The target is a cyanobacterial protein with an ArsR-type helix-turn-helix domain, and the sequence used may cover only part of the full protein. Its site is mostly helical, with a hydrophobic patch beside a short loop and charged side chains around the edges.

Target sequence: MQSISPTIISGFHALSDPLRITILELLREQELCVCELGEALGVTGSKLSFHLKTLKDAGLVRSRQEGRWIYYGLNLAQFVALEQYLSEYRRFSQILPARPCT

Starting antibody Fv: VH: EVQLVQSGAEVKKPGSSVKVSCKASGYTFTNGALHWVRQAPGQGLEWIGEIWTLTGLPNYNQKFKDRATLTVDKSTSTAYMELSSLRSEDTAVYYCARTTERYKKDTYEAIWGQGTLVTVSS VL: DIQMTQSPSSVSASVGDRVTITCKASQGIGDDLAWYQQKPGKSPKLLIYAAGKLASGVPSRFSDSGSGTDFTLTISSLQPEDFATYFCQQYYSDPLTFGGGTKVEIK

The predicted pose of the binder on its target:
């Protein structure tokens, strides 16, 4: 078994925050610019930028610049990667009973 | 106009729980977060936590994490704060508040409920 | 947690006096500071945000100076309606924290 990709750890870390989950829910059907996200969340400036960077560094969102606007969208490939990691535990359907201690 | 209207005063015994309501009107309830703050008599203000009303996901001050529960009911535009295992030092006025930073306007708004007195006495 | 240390705890003053209230953060908070006014039995009212911007409807006799860790609220000419308790609050990081308050009372 090889080492687990660091993006698996950063992916689950990025998902474990109420604001970041709320950002992802806003992005489910379309890209949104930073201003649209800030308006819907009531959060702007460095706080919003920090959370968007955390999501982007974890691979959960992609950004693109169009003129002066930055747009964010879900990166579904990373969601698949996290799902596949979790499903590997289910793929080994037999769990051996513990040996008695001592 | 934006309003936050809270439930009435309560008197509780130590060890019991209290649930305070905060009904919002005059804005899109699912925008932003609602905060809960308390003020003991003659004391300063203490942040309990916040809840993102779109998702119903809370963030707690670590001090209250084990005893406080924040929830929302989107159908009634109402937020709730429940505090369990009450002690005499939990006697305070409990406020809900909406704070909003506007990205394009670089402005900050804060609207507070009227407060709910919770008295814990043995 | 960012501690907000506010002083003085009370001020006795007359109408027309200049009043200053200080607030110190235990670490840098940039300009993410608000000032609230609270009258007895009432909820807090926002006066100043972003370390110097007046909230809507707040008279220009209120001002703020400072950034980073040291902040000052000034009431340039105290009015009868200004007798209240004042709190600073940082909104830089969770948990949100408040100063201990300054009661401004009539002399």
């Amino acid at each position: 078994m090889q080492s687990i990709s660091p993006t698996i750890i950063s992916g689950f870390h990025a998902l474990s925050d109420p604001l970041r989950i709320t950002i992802l829910e806003l992005l489910r059907e379309q890209e949104l610019c930073v201003c649209e996200l800030g308006e819907a969340l009531g959060v702007t400036g460095s706080k919003l930028s920090f959370h968007l960077k955390t999501l982007k560094d974890a691979g959960l969102v992609r950004s693109r610049q169009e003129g002066r606007w930055i747009y964010y969208g879900l990166n579904l490939a990373q969601f698949v990667a996290l799902e596949q990691y979790l499903s590997e535990y289910r793929r080994f359907s037999q769990i051996l009973p513990a040996r008695p201690c001592t | 106009e934006v309003q936050l209207v809270q439930s009435g005063a309560e008197v509780k015994k130590p060890g019991s729980s209290v649930k305070v309501s905060c009904k919002a009107s005059g804005y899109t309830f699912t925008n932003g977060a609602l905060h809960w703050v308390r003020q003991a008599p003659g004391q300063g203000l203490e942040w309990i936590g916040e809840i993102w009303t779109l998702t119903g996901l809370p963030n707690y001050n670590q001090k209250f994490k084990d005893r406080a529960t924040l929830t929302v009911d989107k159908s009634t535009s109402t937020a709730y704060m429940e505090l369990s295992s009450l002690r005499s030092e939990d006697t305070a006025v409990y406020y809900c508040a909406r704070t909003t930073e506007r990205y394009k306007k670089d402005t900050y708004e804060a609207i507070w409920g009227q407060g709910t007195l919770v008295t814990v006495s043995s | 947690d960012i501690q907000m240390t506010q002083s003085p705890s009370s001020v006795s003053a007359s109408v027309g006096d200049r009043v200053t209230i200080t607030c110190k953060a235990s670490q840098g908070i940039g300009d993410d500071l608000a000032w609230y006014q609270q009258k007895p039995g009432k909820s807090p009212k926002l006066l100043i945000y972003a370390a110097g911007k007046l909230a809507s409807g707040v008279p220009s006799r209120f001002s703020d100076s400072g950034s980073g860790t040291d902040f000052t609220l000034t009431i340039s000419s105290l009015q009868p309606e200004d007798f209240a308790t004042y709190f600073c609050q940082q909104y830089y990081s969770d948990p949100l924290t408040f100063g201990g308050g300054t009661k401004v009372e009539i002399k």

Residues are numbered sequentially along each chain. Antibody residues are always marked heavy or light, and unmarked residues belong to the target. All structures and binding effects here are computed estimates that would have to be confirmed by experiment.

In the starting design, heavy CDR-H2 covered the patch around P18, L19 and T22, while heavy CDR-H3 reached C35, E39 and the G42–T44 loop. Each trial was compared with the parent, meaning the best design up to that point.

Trial 1, heavy L57W, ranked lower than the parent. The leucine in CDR-H2 had rested against P18 and I21, and with tryptophan the complex could not be modelled reliably. The large indole may not fit where a compact aliphatic side chain did.

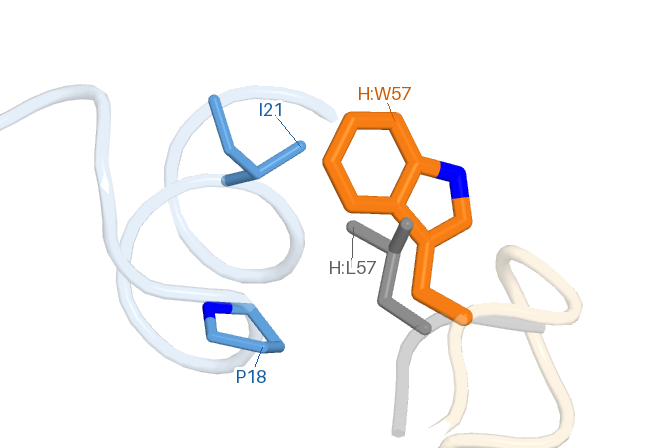
Heavy L57W beside P18 and I21, with the old side chain gray, the new one orange and target residues blue. The close-ups each come from a single predicted structure, whose polar contacts are dashed; some don't hold up in repeat predictions, and the text doesn't count them.

Trial 2 made light L96E in CDR-L3, and predicted affinity rose. Neither side chain held a steady contact with the target, so the effect was probably indirect. Elsewhere, light D32 gained a hydrogen bond to S46, light Y91 met T44, and light D94 formed a salt bridge with K47, while heavy Y103 left V34. The edit was kept.

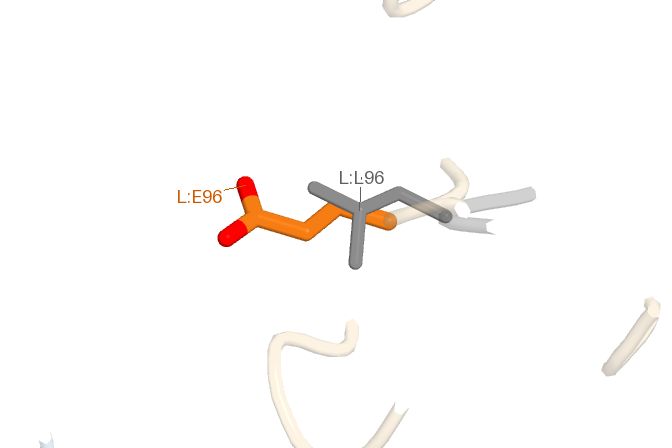
Light L96E, with no target residue near enough to be drawn.

Trial 3 paired heavy T100A with heavy E101Y in CDR-H3 and ranked higher. Heavy residue 100 only grazed G42 in either form. The glutamate had been in loose contact in this parent, whereas tyrosine lay against V43 and T44. Better packing is plausible, but the contributions of the two edits were not separated. Both were carried forward.

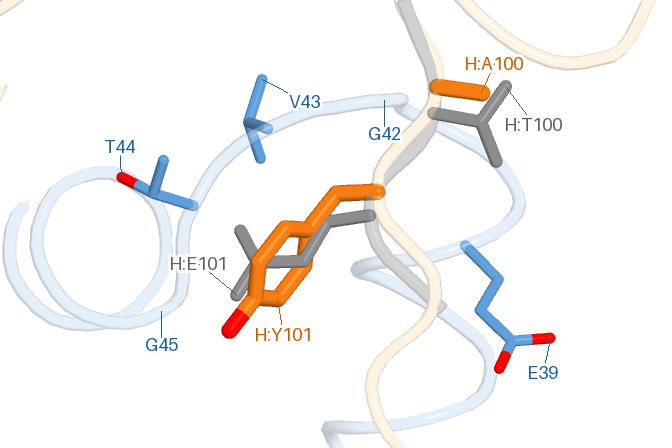
Heavy T100A and E101Y near E39, G42, V43 and T44.

In trial 4, heavy L57M with heavy Y101W, predicted affinity fell. Methionine retained P18 but lost I21, and tryptophan retained V43 but lost T44. Either loss could have mattered, and new contacts from heavy Y103 and heavy K104 around E39 apparently did not compensate.

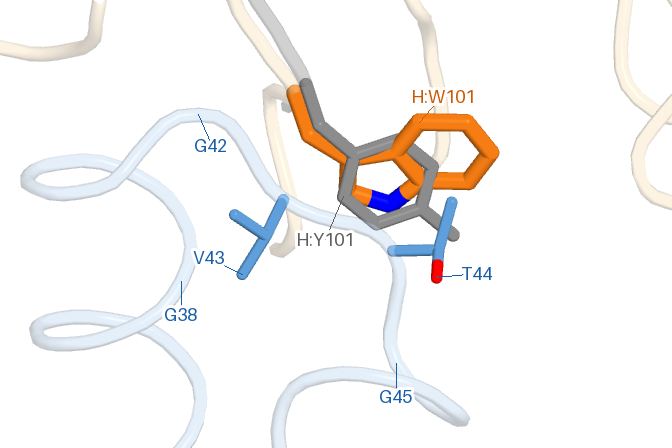
Heavy Y101W beside G38, V43 and T44.

Trial 5 combined heavy G32Y and heavy L57Y and was predicted to be severely damaging. The CDR-H1 glycine had made a backbone hydrogen bond with A40, a close approach that may leave no room for a ring. Tyrosine could also have crowded P18 and I21 at the leucine's site. The variant had no dependable placement, so neither explanation could be checked.

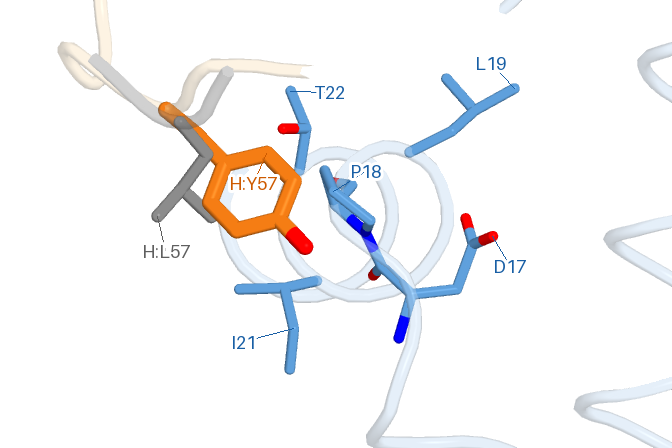
Heavy L57Y laid onto the parent's pose, near P18, I21 and T22.

Trial 6, heavy Y101D, ranked lower. Tyrosine's packing against V43 and T44 gave way to glancing contacts along G38–G45. Aspartate is probably too short to cover the loop, and its charge may sit poorly near E39.

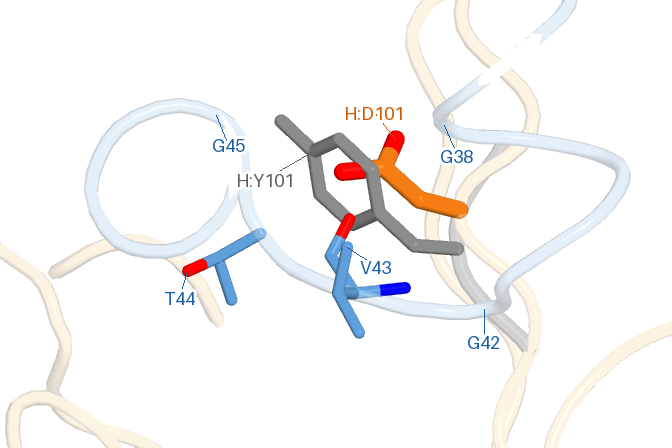
Heavy Y101D with G38 and the G42–G45 stretch.

Trial 7 made heavy Y101F and light Y91V, leaving predicted affinity about level. Phenylalanine still covered V43 and T44, suggesting that the tyrosine hydroxyl added little there. Light V91 only brushed T44 and K47, where the ring had packed against T44. The parent was retained.

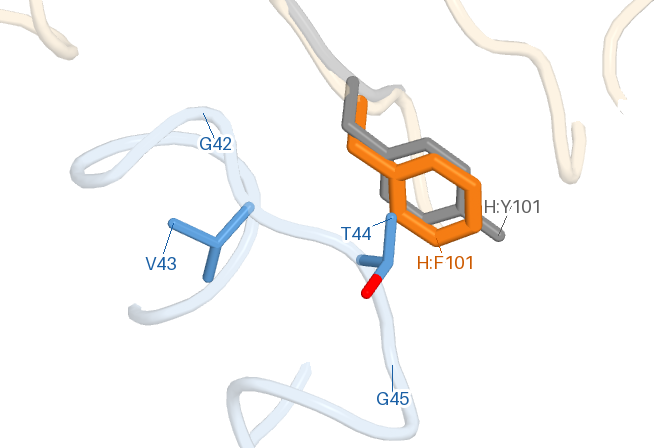
Heavy Y101F next to V43 and T44.

Trial 8, heavy Y103W with light P95T, was predicted to be advantageous. The CDR-H3 tyrosine had contacted C35, G38, G45 and L48, with a hydrogen bond to the G45 backbone. Tryptophan kept C35, reached W69, and both packed against and hydrogen-bonded to E39. Light residue 95 had no lasting target contact in either form. The broader ring is thus a plausible cause, though it was not tested alone and other contacts shifted, including loss of the bridge from light D94 to K47. Both edits entered the parent.

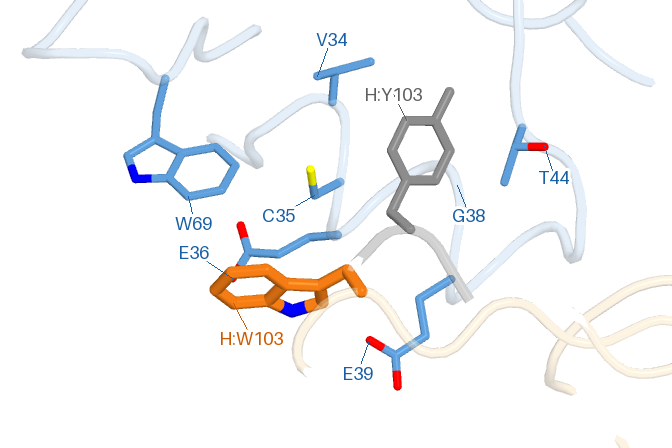
Heavy Y103W among V34, C35, G38, E39 and W69.

With heavy W52N and light E96W in trial 9, predicted affinity fell sharply. The CDR-H2 tryptophan had covered P18, L19 and T22, and in this parent light E96 formed a salt bridge with K47. No reliable complex emerged. Losing the large hydrophobic face, replacing the acid with a bulky ring, or both could account for this.

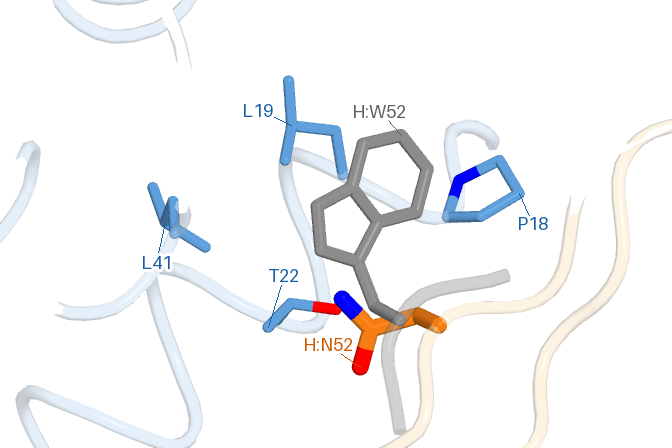
Heavy W52N facing P18, L19, T22 and L41.

Trial 10 introduced heavy T55H and light D32K and ranked lower. Histidine traded threonine's hydrogen bond and packing at T22 for a hydrogen bond to E25. In CDR-L1, lysine leaned on T44 but lacked aspartate's hydrogen bond to S46. A positive charge may also be unwelcome on the side of the site that carries K47.

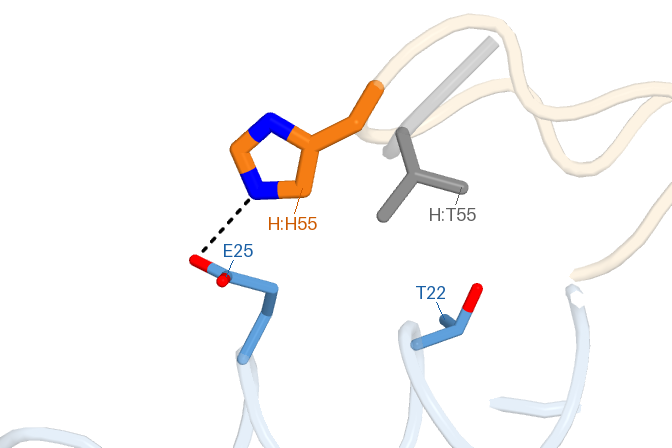
Heavy T55H beside T22 and E25.

Trial 11, heavy W52F, was predicted to be tolerated, with no clear gain. Phenylalanine maintained the contacts with P18, L19 and T22, so a single aromatic ring seemed sufficient for this patch. The parent kept tryptophan.

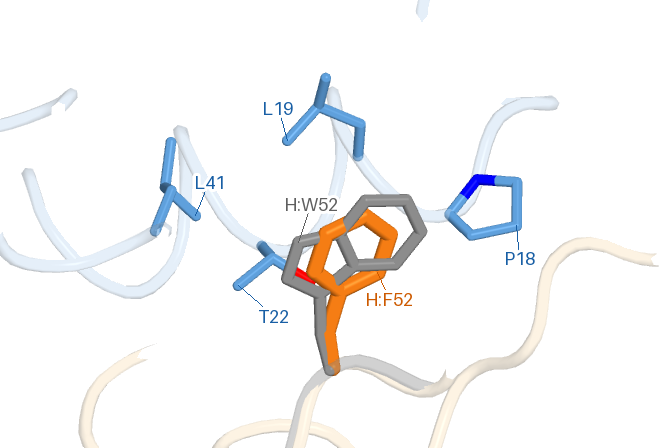
Heavy W52F against P18, L19, T22 and L41.

Trial 12 joined heavy Y101S to heavy W103V and ranked far lower. Serine merely skimmed the surface where tyrosine had packed against G38, E39 and T44. Valine still reached C35 and W69 but gave up the packing and hydrogen bond at E39. Shrinking both side chains probably left CDR-H3 covering too little of the target.

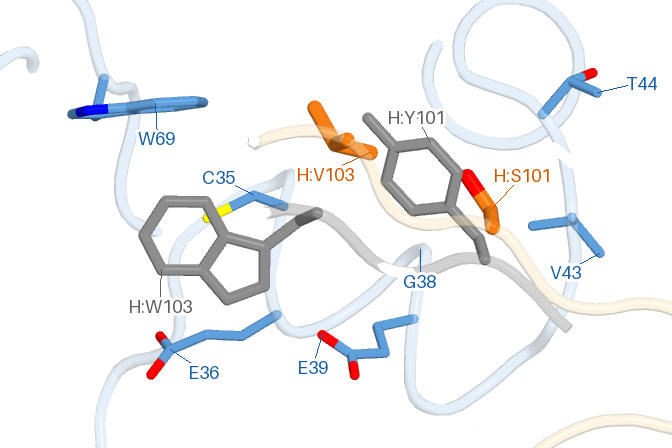
Heavy Y101S and W103V near C35, G38, E39, T44 and W69.

Predicted affinity was essentially unchanged by heavy Y108F in trial 13. This CDR-H3 tyrosine had only grazed G42, and phenylalanine settled against T44 without evident benefit. The hydroxyl appeared dispensable, but the edit was not adopted.

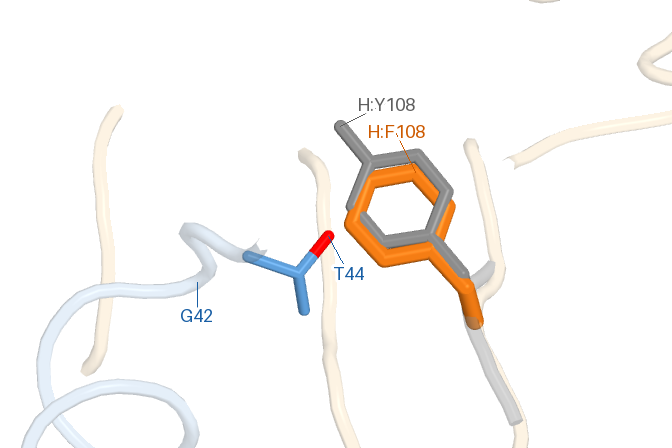
Heavy Y108F near G42 and T44.

Trial 14, heavy T55Q, ranked alongside the parent and was not kept. Like histidine in trial 10, glutamine moved the hydrogen bond from T22 to E25, with similar shifts elsewhere. That this exchange was tolerated hints that light D32K caused the earlier fall, although histidine was never tried alone.

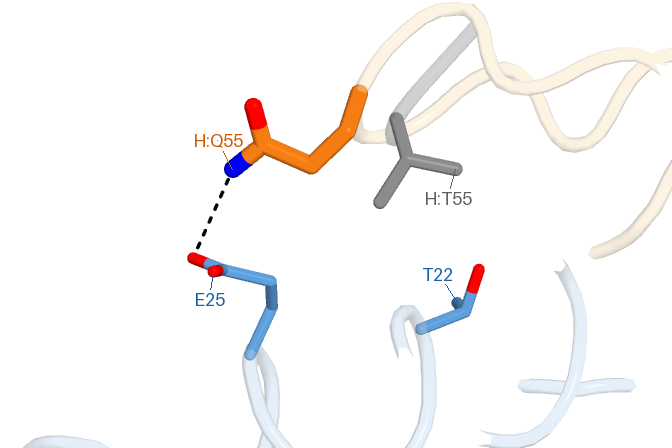
Heavy T55Q beside T22 and E25.

Trial 15 made heavy W52T, and predicted affinity fell steeply. Threonine touched T22 but no longer reached P18 or L19, and neighbouring contacts with A40 and G38 disappeared. Set beside the phenylalanine result, this suggests that the patch needs a broad nonpolar face. It also makes heavy W52N a likely contributor in trial 9.

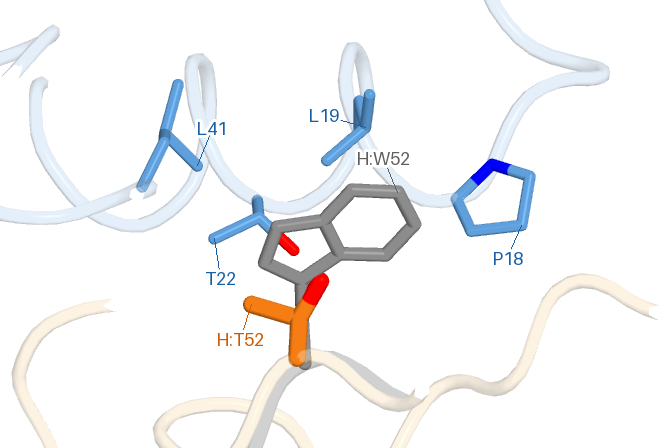
Heavy W52T facing P18, L19, T22 and L41.

Trial 16, heavy Y101E, ranked higher and was kept. Glutamate, the starting residue here, packed against V43 and T44 and made a backbone hydrogen bond with G42. Heavy W103 gained V34 and G38, including a bond to the G38 backbone, although its earlier bond to E39 and the bridge from light E96 to K47 were lost. Glutamate's extra methylene may supply reach that aspartate lacked. The contrast with trial 3 could mean that the preference depends on heavy W103, or that heavy T100A drove that earlier gain.

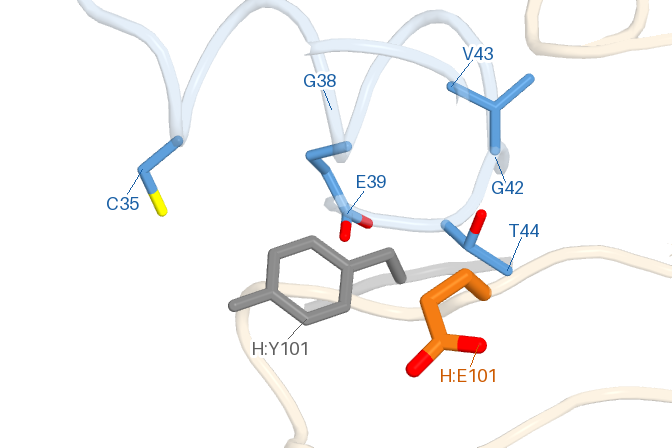
Heavy Y101E with G38, E39 and the G42–T44 loop.

The trial 16 variant was the best overall and ranked far higher than the start. It carried heavy T100A, heavy Y103W, light P95T and light L96E.

Final sequence: VH: EVQLVQSGAEVKKPGSSVKVSCKASGYTFTNGALHWVRQAPGQGLEWIGEIWTLTGLPNYNQKFKDRATLTVDKSTSTAYMELSSLRSEDTAVYYCARTAERWKKDTYEAIWGQGTLVTVSS VL: DIQMTQSPSSVSASVGDRVTITCKASQGIGDDLAWYQQKPGKSPKLLIYAAGKLASGVPSRFSDSGSGTDFTLTISSLQPEDFATYFCQQYYSDTETFGGGTKVEIK

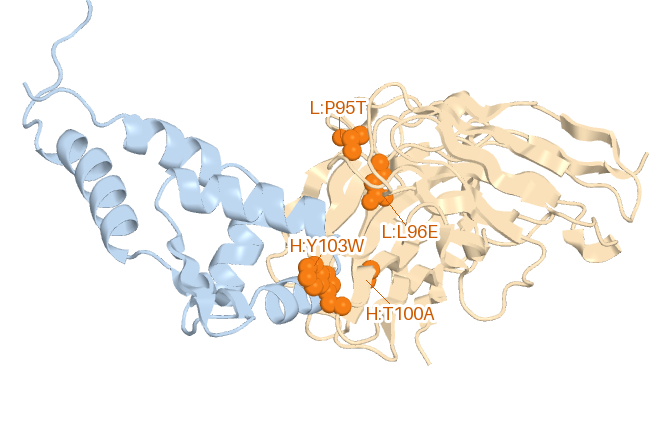
The final complex, with the target pale blue, the binder pale orange and side chains that differ from the start as orange spheres.

Against this target, the predictions favored an aromatic ring at heavy 52 over P18 and L19, with leucine at heavy 57 against P18 and I21. Heavy 55 accepted threonine or glutamine as a hydrogen-bonding residue, and glycine at heavy 32 lay close to the A40 backbone. In CDR-H3, the preferred combination was tryptophan at heavy 103 across V34–E39 and glutamate at heavy 101 along the loop, with heavy R102 pairing with E39. On the light chain, the predictions favored acidic residues around S46 and K47, including glutamate at light 96. They argued against a small polar residue at heavy 52, tryptophan at heavy 57, aspartate at heavy 101, and shrinking heavy 101 and 103 together. Bulk at heavy 32 and positive charge at light 32 also looked unfavorable, though each was seen only alongside another edit.